# Side-chain swaps in a minibinder against an N-6-adenine-methyltransferase

The target is the N-6-adenine-methyltransferase from Eiauvirus eiAU.

Target sequence: MSGYHDSKTAPEDKDCWRTPPEVFRYAVRTWGSFEIDAAAADHNHLVADYWTLADNALVQDWSGKRVWCNPPYSDIGPWVEKAATAEFCVMLVPADTSVKWFATAGELGASVIFITRGRLRFIHNATGKPGPSNKMGSCFLVFGGSRPGRVDFVTRAGVYQIGARRKVTVKRRVRAPHNAT

Starting minibinder: MEEYRPGKYVVIVAKDGIKLIYEEKAEEYRKKYPNAIFIKVEAKTLQELAKAMYEVYQKAEKQ

Computed backbone of the complex, before any changes:
Amino acid sequence: MSGYHDSKTAPEDKDCWRTPPEVFRYAVRTWGSFEIDAAAADHNHLVADYWTLADNALVQDWSGKRVWCNPPYSDIGPWVEKAATAEFCVMLVPADTSVKWFATAGELGASVIFITRGRLRFIHNATGKPGPSNKMGSCFLVFGGSRPGRVDFVTRAGVYQIGARRKVTVKRRVRAPHNAT
Amino acid sequence: MEEYRPGKYVVIVAKDGIKLIYEEKAEEYRKKYPNAIFIKVEAKTLQELAKAMYEVYQKAEKQ
């Protein structure tokens, strides 16, 4: 059995990357809800159902599921292969158009949405610092969608604006129920 | 099997973003985007199309 390329996918804080909540909410608004967060942790998951390093997503059955996948970037290829087996999957990956896993995604019917006019900054869990500044932007790979084999663009600002629309939660604590005296 | 459609495309670089259309629709879009840049792309695979489009975006952003 072959799992991650980099066995250092431990839950150490320096190796844990968090998807900005706005980016995930953008994805939900664009494609609907997800059933599984494929590359998550107990304290860092976007969906109630999720797979951790110990679960090992690459040996799980993705068929019939709607999956969100922000994989480790050390070996994306196996994750692309699994994503293509899902009923529906959105992967968040580097915009690296010249590598083998990108070609494989296209061969497996993915569509591509490039995130333009800025870079996403994933946040280290423990340090609160932005992640490494890659030379490349990010894109979504969409498997099982209604528009296979398409290439589209979305701006970083547009992603964050759409993802932020749900942020009307600051008044939550004043909503204590007062029905009777 | 029913994935990428090989063929001739046009990438439109406009103020409101970058769009991809089939080449046969280019004249219709020239009327809508008179100041946009229209770039022809012929690609056999999704990877070729995506690479070409992303290169167009990167060049336009560096201007």

Nothing here has been measured: all structures and effects on binding are a model's predictions.

## Mutant 1: A50->D, K51->Y, Y57->L

All three swaps lie in the binder's second helix. A50 rests against target F102 and F114, K51 against target T97, and Y57 against target T116 and F153 while hydrogen-bonding to the backbone of R117.

The result is a large predicted loss, so the starting design remains the baseline. The mutant cannot be placed reliably on the target. Burying a charged aspartate between phenylalanines is a plausible cause, though the swaps are not separated here.

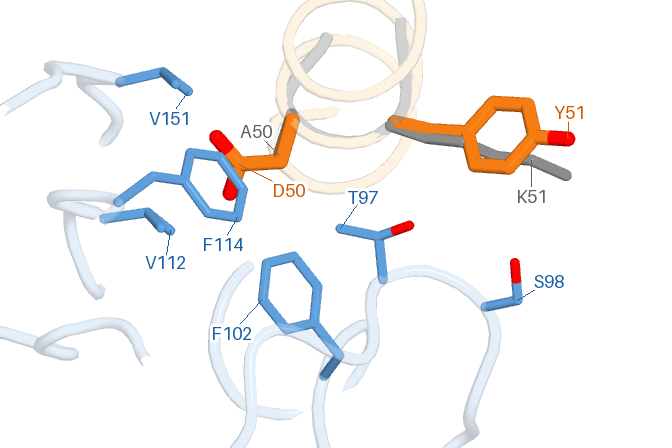
A50->D and K51->Y laid onto the baseline pose, with old side chains gray, new ones orange, and target residues including T97, F102 and F114 blue. These views use one predicted model apiece and draw its polar contacts as dashes; a bond that most other predictions lack is treated as absent in the text.

## Mutant 2: K51->H

Binder K51, which leans on target T97, now changes alone.

Predicted binding is essentially unchanged, and the swap is not kept. Histidine still touches T97 and adds hydrogen bonds to target T97 and S98. These may only repay the cost of displacing water from the polar groups.

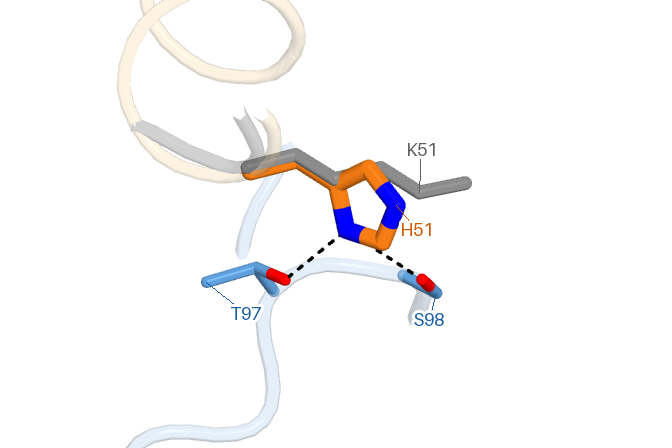
K51->H beside target T97 and S98.

## Mutant 3: E3->A, L46->Q, Y54->F

Binder E3, in a loop, grazes target P148. In helix 2, L46 sits among target G106, V112, G149 and V151, and Y54 meets target A95 and F114.

A large predicted loss follows, and the baseline stands. No dependable bound structure emerges. Polar glutamine probably suits the nonpolar surroundings of L46 poorly, but the other swaps may contribute.

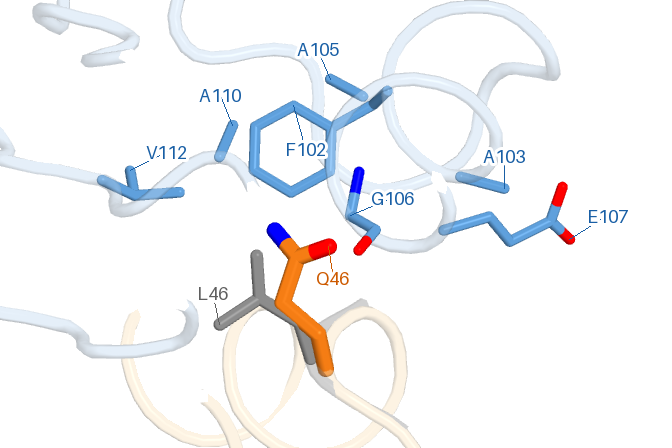
L46->Q laid onto the baseline pose, near target F102, G106 and V112.

## Mutant 4: M1->S, Y4->F, K51->H

In the binder's opening loop, M1 has no lasting target contact and Y4 lies against target G149. In helix 2, K51 touches target T97.

Together the swaps give a predicted gain, and all three enter the baseline. S1 stays free of the target, F4 only brushes G149, and H51 again hydrogen-bonds to target T97 and S98. Because K51->H alone was neutral, the loop swaps or the combination seem to matter, although the contacts do not show how.

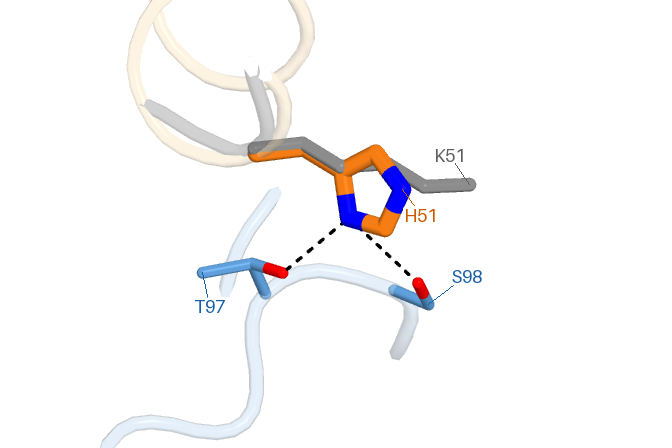
K51->H in this mutant, with target T97 and S98.

## Mutant 5: M53->R

M53, on the binder's helix 2, covers target V151 and F153.

Arginine brings a large predicted loss and is dropped. The model finds no convincing way to seat the binder. Both side chains are long and flexible, so the likely trouble is the charge: valine and phenylalanine offer little to replace the water that arginine must shed.

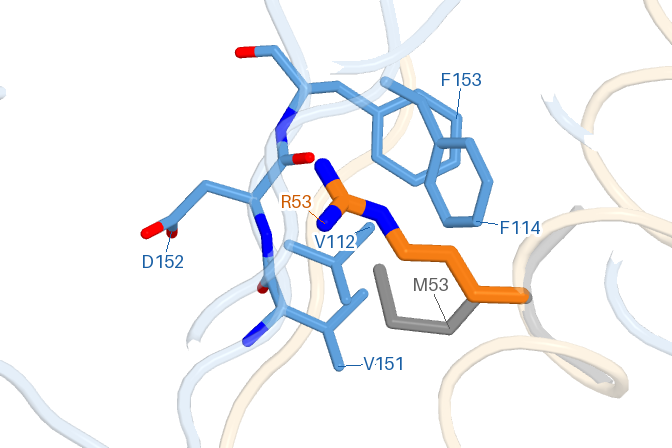
M53->R laid onto the baseline pose, near target F114, V151 and F153.

## Mutant 6: Q47->T

Binder Q47, in helix 2, hydrogen-bonds to the target backbone at T97 and V99 and lies along F102 and A103.

The predicted loss is large, and glutamine stays. Threonine keeps the F102 and A103 contacts but not the hydrogen bonds, and binder L46 loses touch with target V112. Threonine is polar too, but probably too short to reach the backbone groups that glutamine's amide engages.

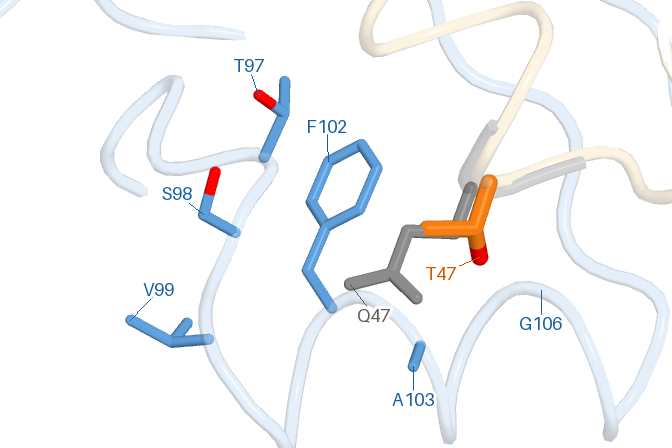
Q47->T with target T97, V99, F102 and A103.

## Mutant 7: E2->F, A14->L, A50->S

Among the binder's loop residues, E2 skims target P148 and A14 makes no consistent contact. In this baseline, helix residue A50 fits against target F102, F114 and V151.

This combination is discarded after a large predicted loss. Its position on the target is uncertain. Serine's hydroxyl may lack a partner among these nonpolar residues, though either bulkier loop residue could also interfere.

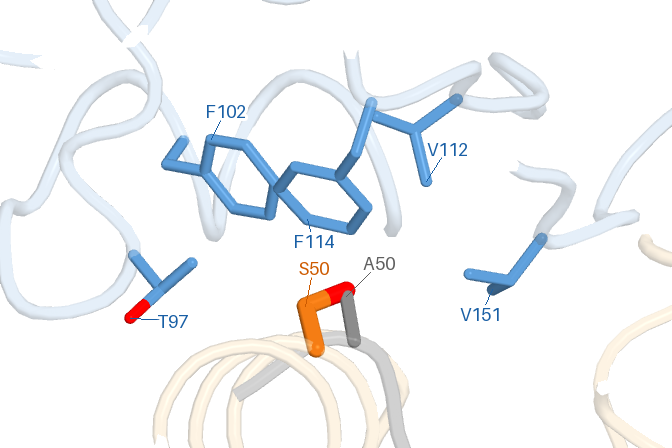
A50->S amid target F102, F114 and V151.

## Mutant 8: V11->I, G17->E, Y54->W

Binder V11, in strand 1, and G17, in a loop, have no regular contact with the target. Y54, in helix 2, presses on target A95 and F114.

A predicted gain makes this the new baseline. Tryptophan keeps tyrosine's partners and also reaches target T97. E17 lightly touches target R117, while I11 remains out of contact. Elsewhere, binder E2 settles against target P148, and binder K15 gains a backbone hydrogen bond with R117. The broader ring plausibly covers more surface, but no single swap can be credited.

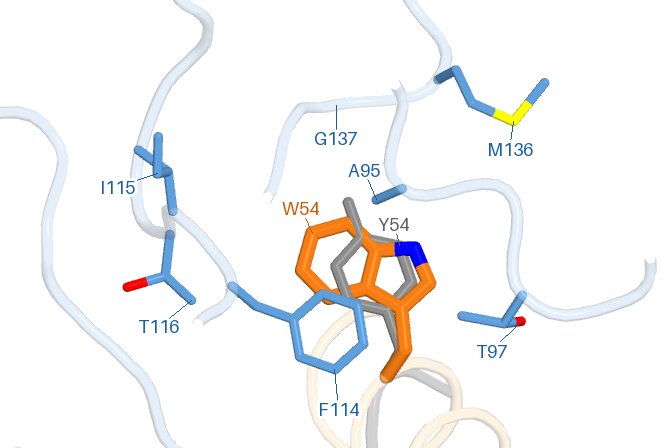
Y54->W with target A95, T97 and F114.

## Mutant 9: I18->Q, I21->N, Y57->N

In the binder's strand 2, I18 contacts target F153, while I21 has no stable target partner. Helix residue Y57 touches target T116 and F153 and hydrogen-bonds to the R117 backbone.

The baseline is retained, as these swaps produce a large predicted loss. No trustworthy pose results. Polar amides replace nonpolar cover on target F153, which may explain it; I21->N could also unsettle the binder's own fold.

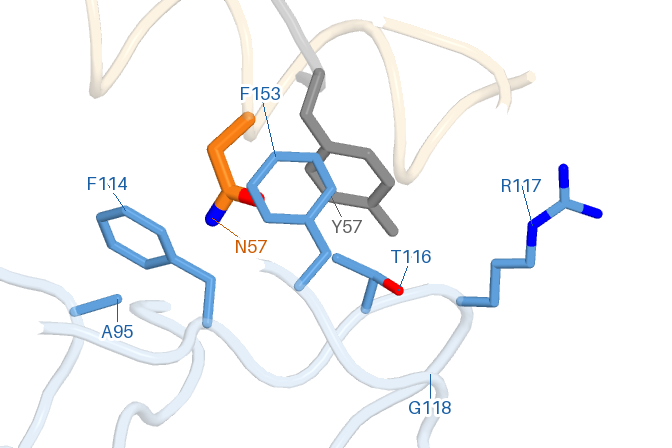
Y57->N laid onto the baseline pose, near target T116, R117 and F153.

## Mutant 10: A50->V

Binder A50 points its methyl group from helix 2 toward target F102, F114 and V151.

Valine causes a large predicted loss, so alanine remains. The complex is no longer modelled with confidence. Since valine is also nonpolar, the likely problem is its branched shape, which needs more room and suits helices less well.

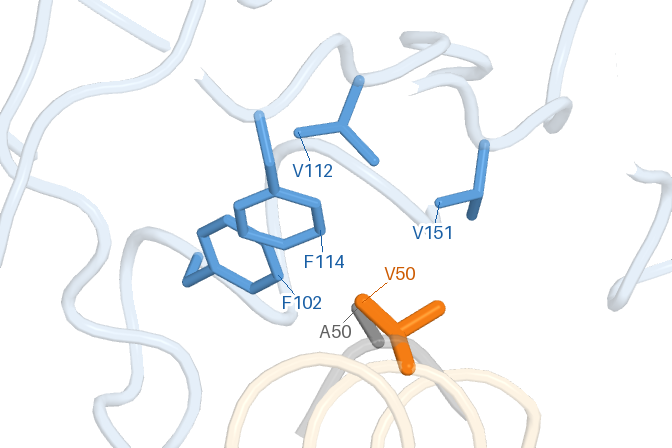
A50->V facing target F102, V112, F114 and V151.

## Mutant 11: L46->Y

L46, on the binder's helix 2, nestles among target G106, V112, G149 and V151.

Here the model returns a large predicted loss, and leucine is kept. Tyrosine retains those neighbours, adds target R150, and hydrogen-bonds to the backbone of V112 and R150. However, binder Q47 loses its bond to target V99, and binder E2 leaves target P148. The ring may shift the binder enough to cost more than its new contacts provide.

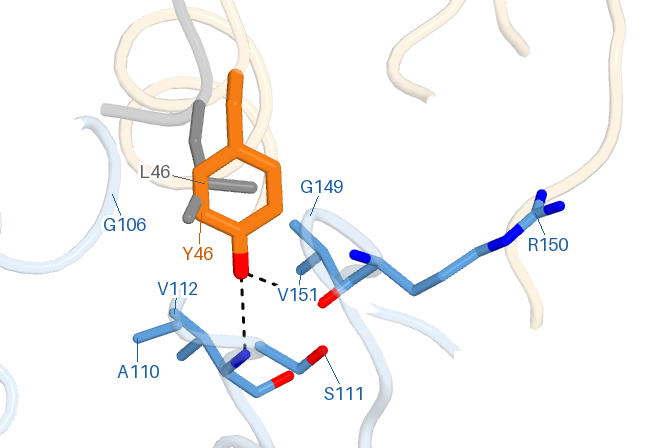
L46->Y with target G106, V112, R150 and V151.

## Mutant 12: A50->I

Isoleucine replaces binder A50, the helix residue next to target F102, F114 and V151.

The swap gives a large predicted loss and is not adopted. As with valine, no reliable placement is found, which supports the inference that this spot has little spare room.

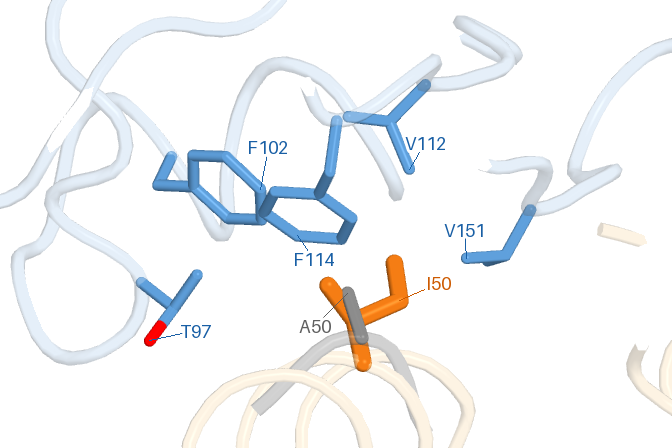
A50->I next to target F102, F114 and V151.

## Mutant 13: Y57->L

Binder Y57, in helix 2, lies on target T116 and F153 and hydrogen-bonds to the backbone of R117.

Leucine yields a predicted gain and joins the baseline. It gives up the hydrogen bond, keeps T116 and F153, and adds target F114. Binder E61 now rests on target R117, bonds to its backbone and forms a salt bridge with target R119. Binder E2 and K15 lose their links to target P148 and R117, respectively.

The smaller side chain may fit the nonpolar patch better while letting E61 approach. This swap was also in mutant 1, whose loss therefore probably came from A50->D, K51->Y or both, although the baseline differed.

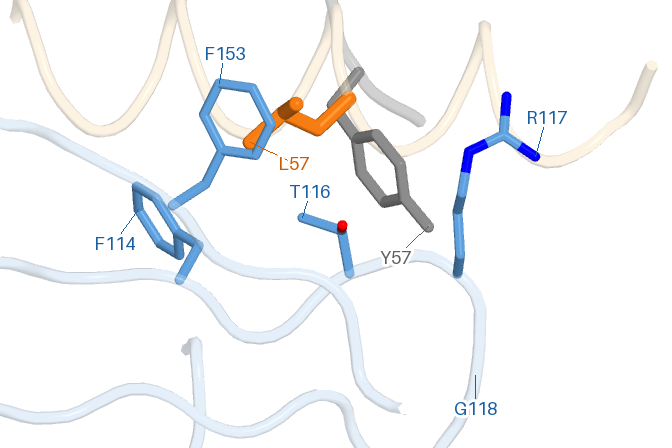
Y57->L with target F114, T116, R117 and F153.

## Mutant 14: A50->G, M53->Q, L57->Y

Along the binder's helix 2, A50 now touches target F102 and F114, M53 touches V151 and F153, and L57 touches F114, T116 and F153.

A large predicted loss leaves the baseline in place. The binder adopts a different pose: G50 grazes target N56 and V59, Q53 contacts and hydrogen-bonds to N56, and Y57 finds no steady partner. Thinning the helix's nonpolar face probably weakens its preference for the original site, though each swap's share is unknown.

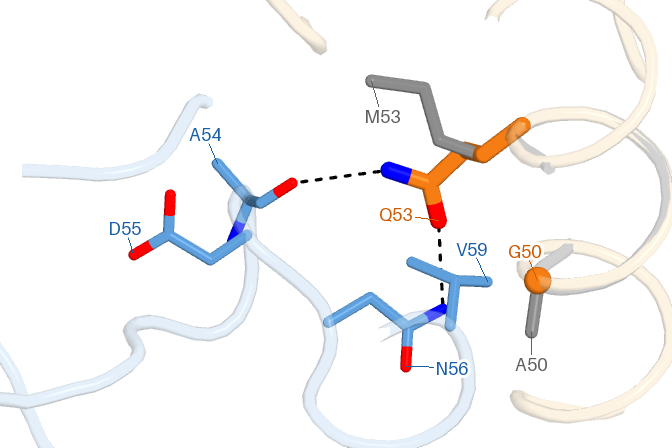
M53->Q and A50->G, with the old binder laid onto the new pose near target N56 and V59.

## Mutant 15: A50->L

Leucine replaces binder A50, which faces target F102 and F114 from helix 2.

The outcome is a large predicted loss, and alanine is retained. L50 touches target F102 and V151 but not F114. Binder Q58 gains a hydrogen bond to target R119, and E61 reaches target T116. Meanwhile binder F4, L20 and L46 lose target G149, V151 and V112, respectively. Leucine suits helices well, so bulk is the likeliest problem it shares with valine and isoleucine.

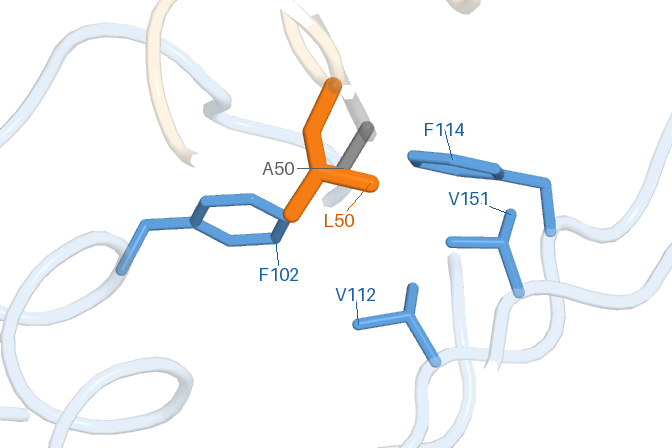
A50->L against target F102, V112, F114 and V151.

## The best design and what the target wants

Mutant 13 is the best overall, with a large predicted gain over the start and a confidently modelled interface. It carries M1->S, Y4->F, V11->I, G17->E, K51->H, Y54->W and Y57->L.

Final sequence: SEEFRPGKYVIIVAKDEIKLIYEEKAEEYRKKYPNAIFIKVEAKTLQELAHAMWEVLQKAEKQ

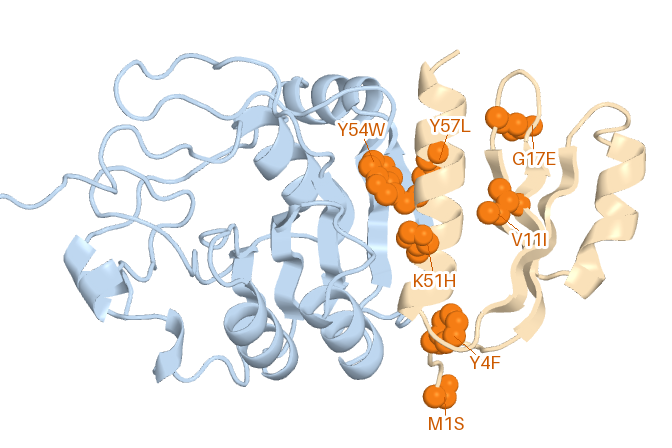
The whole final complex, with the target pale blue, the binder pale orange, and side chains that differ from the start as orange spheres.

The predictions favor a binder helix with a closely fitted nonpolar face against target F102, V112, F114, V151 and F153. On that face they prefer leucine at 46, alanine at 50, methionine at 53 and leucine at 57, supported by binder I18, L20 and L49. Tryptophan appears to suit 54, where in the final model it also reaches target G137 and bonds to the A95 backbone, though its swap is never tested alone.

Around this core, the favored polar residues are long enough to reach their partners: binder Q47 for the target backbone at T97 and V99, and binder E61 for target R117 and R119. Histidine at 51 is tolerated but offers no predicted gain by itself.

The predictions argue against extra bulk at binder position 50, tyrosine at 46, a shortened side chain at 47 and arginine at 53. Less directly, the combined swaps warn against polar residues on the nonpolar face. Added hydrogen bonds alone are not enough; the predictions favor side chains that preserve the fit of the whole helix.